Designing a nanobody against Sulfobacillus FliS

The surface this nanobody covers on FliS, a flagellar protein from Sulfobacillus, is built from helices, with leucines and aromatic residues lying among charged and polar side chains. Every structure and outcome here is computed, and no binding measurement plays a part.

Target sequence: MRRGNIFMDMDASLSAYQQSQVLSDNPDYLGRELYRAVYRDLLSMKSALEQQKWDQLVNQGTHAQWIISALHDVADTSTRAGQDFKTLHRGLWEYLNDIMRRHDSKTLEEVTQVVVDLIHQLDQRLSVSDNRQVAGLGWSG

Starting nanobody: QLQLVESGGGLVQAGGSMRLSCAASRNTQAETVGWHRQAPGKQRELVAKILLRRTDYADSVKGRFTISRDNTKNTVYLQMNSLKVEDTAVYYCAAYNLITGETYWGQGTQVTVSS

Numbering runs sequentially along each chain and follows no antibody scheme. The binder's variable loops are CDR1, CDR2 and CDR3. Each step is made on, and compared with, the best design so far.

Step 1. What is the predicted binding consequence of A30V/K49R/L51V?

Result: Decline. In CDR1, Ala30 rests against target Leu118, whereas Val30 finds no steady partner. In CDR2, Arg49 gains a salt bridge to target Asp84 but stays near the like-charged target Arg80, and Val51 keeps leucine's partners. The binder shifts, losing contacts that include its Thr32 hydrogen bond to target Asp84. No single replacement can be blamed, and the starting design stays.

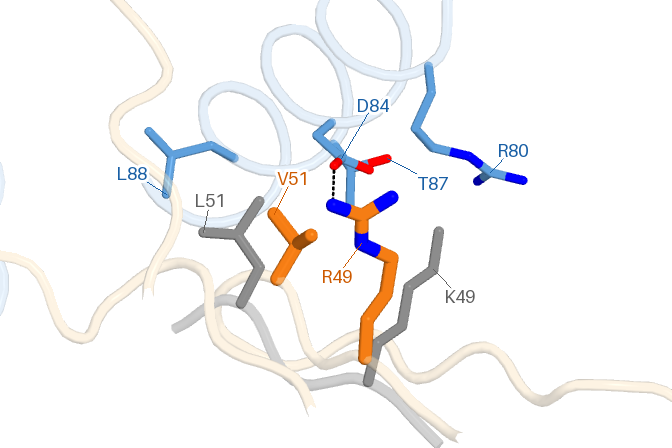
L51V and K49R beside target Arg80, Asp84, Thr87 and Leu88, with old side chains gray, new ones orange and target residues blue. Each close-up shows one of several predicted models, with close polar atoms joined by dashes; only those that persist from model to model count as bonds in the text.

Step 2. Might the I99F variant be expected to bind more poorly?

Result: No; binding should be similar. Ile99 in CDR3 lies against target Phe85, Leu118, Gln121 and Leu122, with a backbone hydrogen bond to target Arg125. Phenylalanine preserves all this and also leans on that arginine. The site seems to accept a larger hydrophobic group without rewarding it, so Ile99 stays.

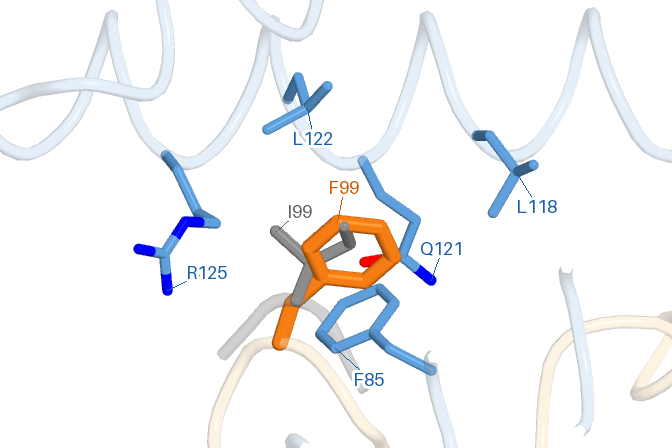
I99F with target Phe85, Leu118, Gln121, Leu122 and Arg125.

Step 3. True or false: N97D would boost the predicted affinity?

Result: False; predicted affinity falls sharply. Asn97 in CDR3 hydrogen-bonds to target Gln121, while the aspartate variant cannot be placed reliably on the target. Aspartate has a similar shape but adds a charge and cannot donate a side-chain hydrogen bond, either of which may explain the loss. Asn97 stays.

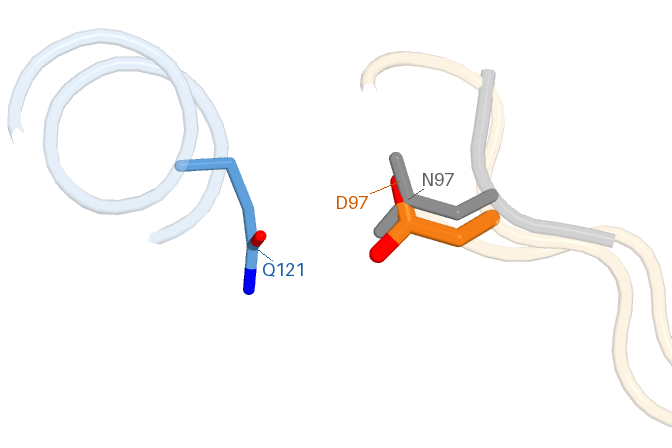
N97D with target Gln121.

Step 4. Is L52W/R54N/L98V likely to make the binder stickier?

Result: No, it is predicted to be far less sticky. In CDR2, Leu52 nestles among target Leu88, Gly91, Leu92 and Tyr95, and Arg54 pairs with target Glu94. Leu98 in CDR3 covers target Asp84, Phe85 and Leu88. The variant has no dependable binding arrangement. Tryptophan may crowd its site and valine may leave a gap, but the effects cannot be separated. All are discarded.

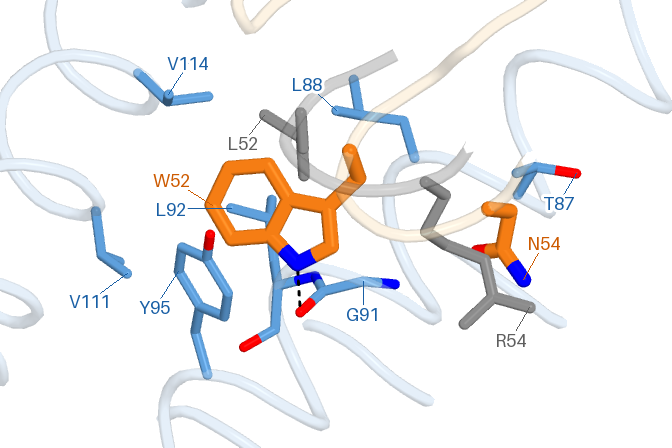
L52W and R54N with target residues including Thr87, Leu88, Gly91, Leu92 and Tyr95.

Step 5. Would leaving L51Y off the panel mean missing a better binder?

Result: No, drop it; predicted binding declines steeply. The binder's Leu51 fits against target Asp84, Thr87 and Leu88, and with tyrosine no convincing complex emerges. A long, rigid ring is plausibly too much for a position so close to the helix.

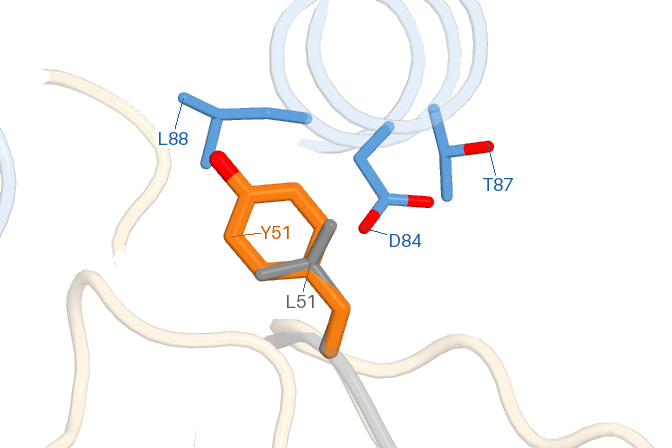
L51Y laid onto the earlier design's pose, with target Asp84, Thr87 and Leu88.

Step 6. Any predicted binding penalty from K49H?

Result: Yes, a predicted penalty. The binder's Lys49 sits near target Arg80, so a mostly neutral histidine could ease repulsion. Yet the variant's placement is uncertain, and the contacts do not explain the decline. Lys49 stays.

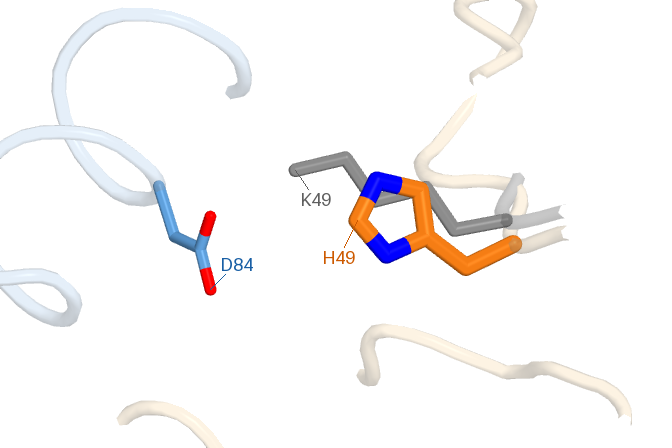
K49H with target Asp84.

Step 7. What is the predicted binding consequence of G101E?

Result: Improvement, and a large one. Gly101 in CDR3 has no lasting contact, whereas glutamate reaches target Ala81. The gain comes although the binder's Arg54 loses its salt bridge to target Glu94. The new side chain may extend the interface, and replacing flexible glycine may steady the loop. This variant becomes the best design so far.

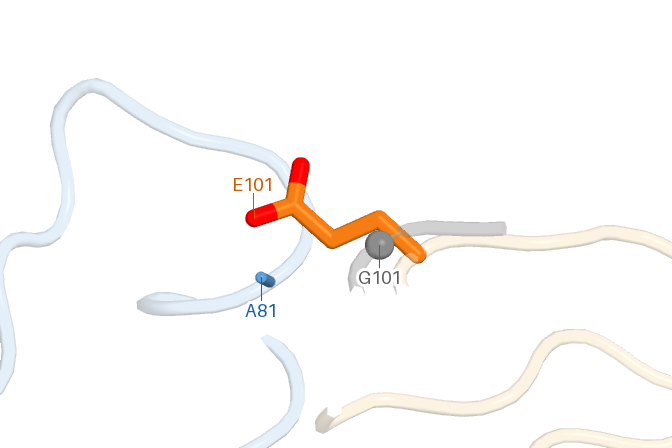
G101E with target Ala81.

Step 8. Might the Q29L variant be expected to bind more poorly?

Result: No; predicted binding is about the same. Gln29 in CDR1 touches target Val114, and leucine adds target Gln113. Elsewhere, binder Asn27 gains a hydrogen bond to target Asp117, and binder Arg54 regains target Arg90 and Glu94. Extra contacts need not mean a better design, and the replacement is not adopted here.

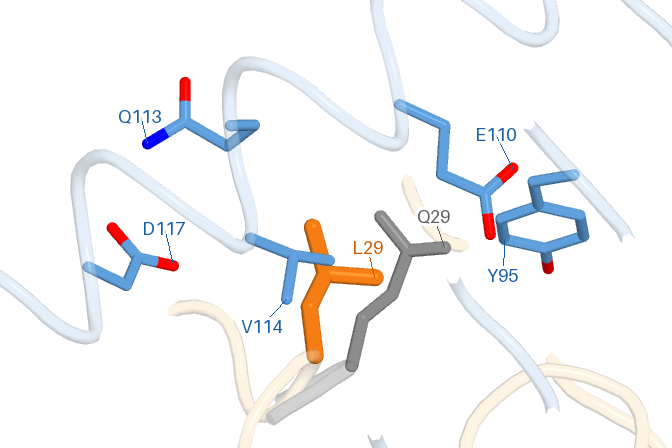
Q29L with target Tyr95, Glu110, Gln113, Val114 and Asp117.

Step 9. True or false: Q29L/E31F/I99V would boost the predicted affinity?

Result: True, predicted affinity goes up. The binder's Leu29 spreads beyond target Val114 to Glu110 and Gln113. In CDR1, Glu31 only grazes target Gln121, and Phe31 has no stable contact. The shorter binder Val99 gives up target Phe85 and Leu118 but holds Gln121, Leu122 and Arg125. Framework Asn71 gains a hydrogen bond to target Glu110, and binder Arg54 recovers target Arg90 and Glu94.

Since Q29L alone makes little difference, the gain probably needs at least one of its companions. Removing a negative charge near target Asp117 is one possible reason. All three are carried forward.

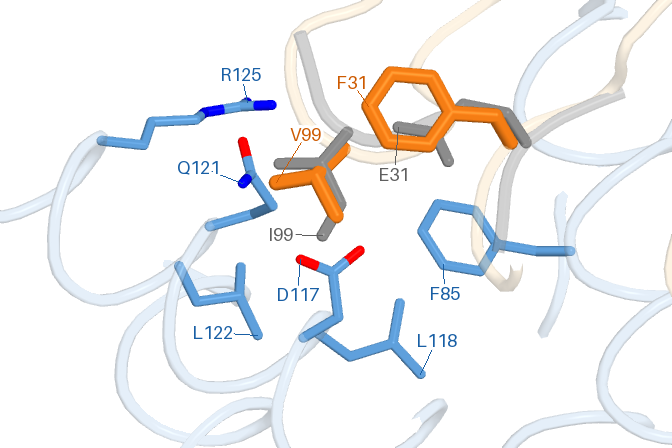
I99V and E31F with target Phe85, Asp117, Leu118, Gln121, Leu122 and Arg125.

Step 10. Is L52V likely to make the binder stickier?

Result: No, it is expected to be much less sticky. The binder's Leu52 reaches target Leu88, Gly91, Leu92 and Tyr95, but valine meets only Tyr95. Binder Leu29 and Asn71 also lose hold of target Glu110. Valine is apparently too short to fill this hydrophobic hollow, so Leu52 stays.

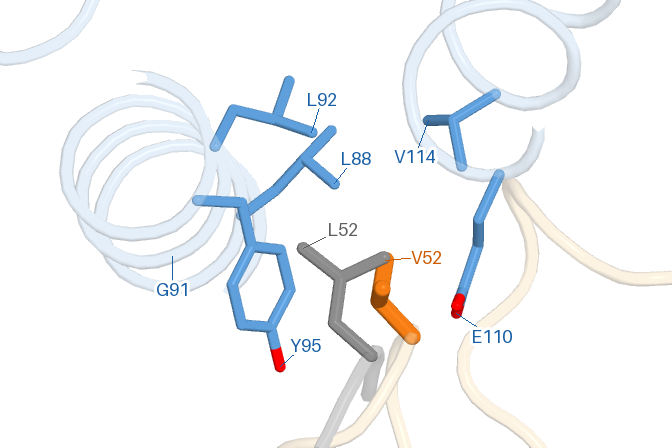
L52V with target Leu88, Gly91, Leu92, Tyr95, Glu110 and Val114.

Step 11. Would leaving F31H off the panel mean missing a better binder?

Result: No, drop it; modelled binding is far weaker. Neither ring at binder position 31 touches the target consistently, and the only contact lost is between binder Arg54 and target Arg90. That hardly explains so large a fall. Phenylalanine might support the loop's shape, but this is conjecture.

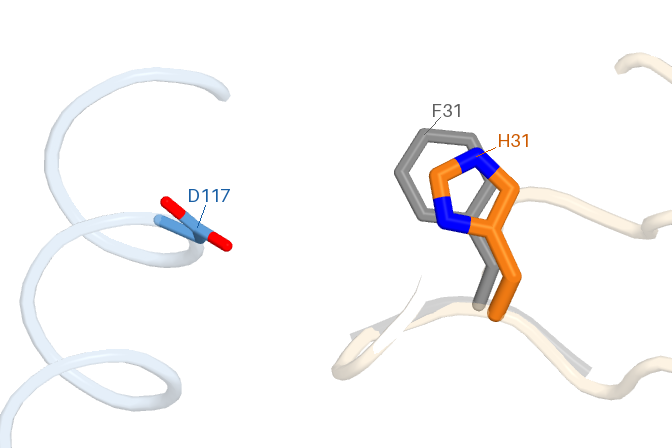
F31H with target Asp117.

Step 12. Any predicted binding penalty from A30S?

Result: None; it is a predicted bonus. The binder's Ala30 touches target Leu118, while serine sits against target Val114 and hydrogen-bonds to target Asp117. Binder Leu29 slips off target Gln113. A small hydroxyl-bearing side chain seems to suit this boundary between hydrophobic and acidic surface, where the valine of step 1 could offer no such bond. A30S joins the best design so far.

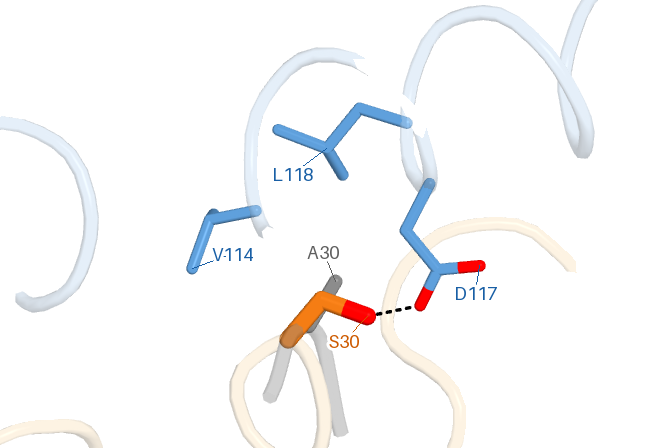
A30S with target Val114, Asp117 and Leu118.

Step 13. What is the predicted binding consequence of L51K/R53K/E101T?

Result: Decline, and a severe one. Beforehand, binder Leu51 meets target Asp84, Thr87 and Leu88, and binder Glu101 touches target Ala81. Arg53 in CDR2 lies on target Tyr95 and forms a salt bridge with target Asp98. Afterwards, no trustworthy arrangement is found. Putting a charge beside the target's leucine could be costly, but any of the replacements may contribute, and none is kept.

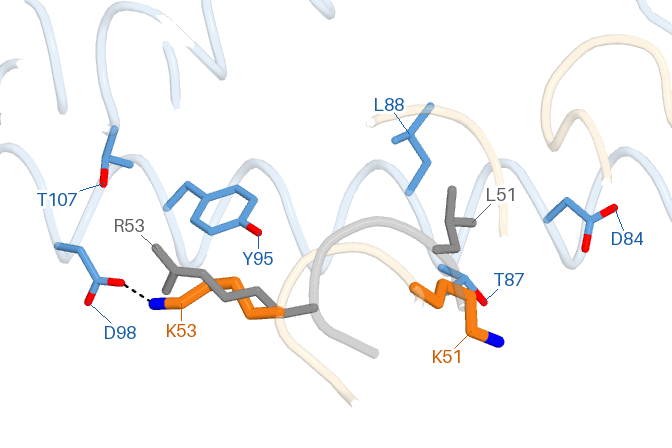
R53K and L51K with target Asp84, Thr87, Leu88, Tyr95, Asp98 and Thr107.

Step 14. Might the L98D variant be expected to bind more poorly?

Result: Yes, far poorer binding is expected. The binder's Leu98 presses against target Asp84, Phe85 and Leu88, and the variant cannot be positioned with any assurance. Aspartate would probably bury a negative charge against hydrophobic residues and next to another acid. Leu98 stays.

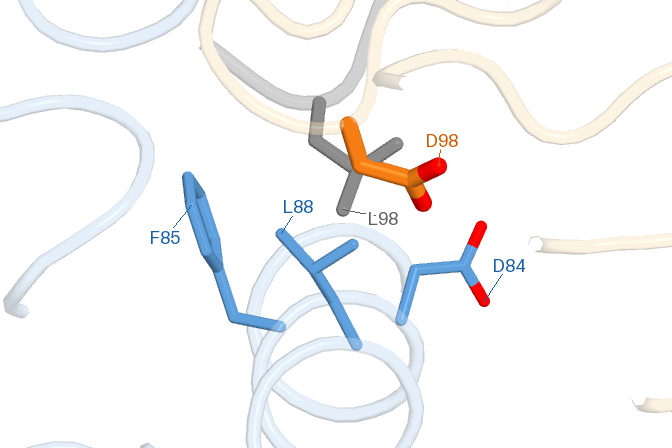
L98D laid onto the earlier design's pose, with target Asp84, Phe85 and Leu88.

Step 15. True or false: R54D would boost the predicted affinity?

Result: False; predicted affinity stays level. The binder's Arg54 touches target Thr87 and sits near the positive target Arg90. Aspartate keeps the first contact and forms a salt bridge with that arginine. The cost of stripping water from the charges may offset their attraction. Arg54 stays.

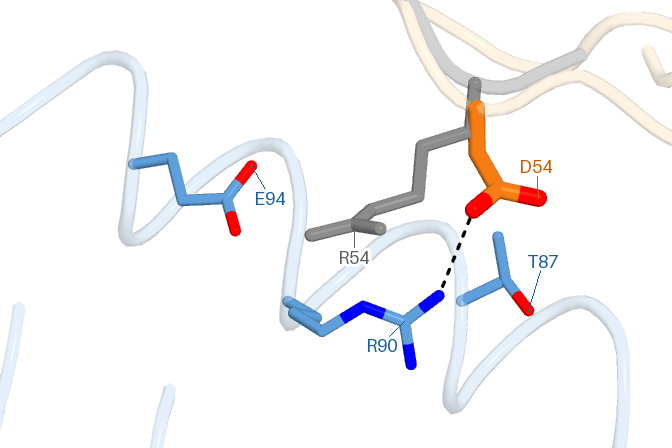
R54D with target Thr87, Arg90 and Glu94.

The best design overall comes from step 12. It carries Q29L/A30S/E31F/I99V/G101E, has a confidently modelled interface, and is predicted to bind far better than the starting nanobody.

Final sequence: QLQLVESGGGLVQAGGSMRLSCAASRNTLSFTVGWHRQAPGKQRELVAKILLRRTDYADSVKGRFTISRDNTKNTVYLQMNSLKVEDTAVYYCAAYNLVTEETYWGQGTQVTVSS

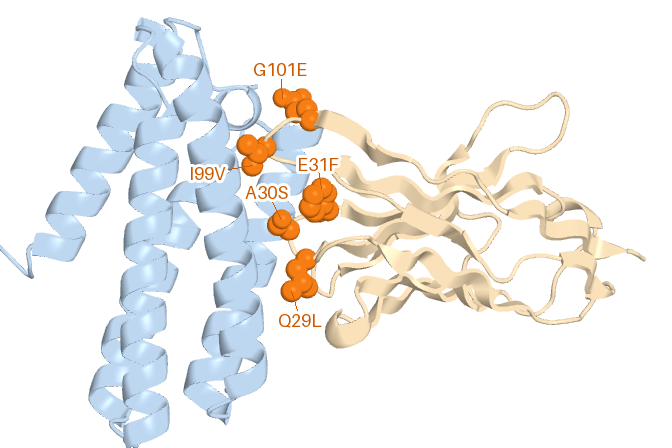
The whole final complex, with the target pale blue, the binder pale orange and side chains that differ from the start as orange spheres.

What does this target want from a binder? The predictions favor leucines at binder positions 51, 52 and 98, gathered around target Leu88. Around that core they favor a neutral amide at 97 for target Gln121, a small hydrogen-bond donor at 30 for target Asp117, and glutamate over glycine at 101, beside target Ala81. Phenylalanine is preferred to histidine at binder position 31, for unclear reasons. Binder Arg26, Thr32, Arg53, Asn71 and Tyr96 add contacts whose individual worth is untested.

Binder positions 29, 54 and 99 look more forgiving: 29 accepts glutamine or leucine, 54 either charge, and 99 hydrophobic side chains of several sizes. The predictions argue against a bulky ring at 51, a shorter side chain at 52, histidine at 49, and aspartate at 97 or 98.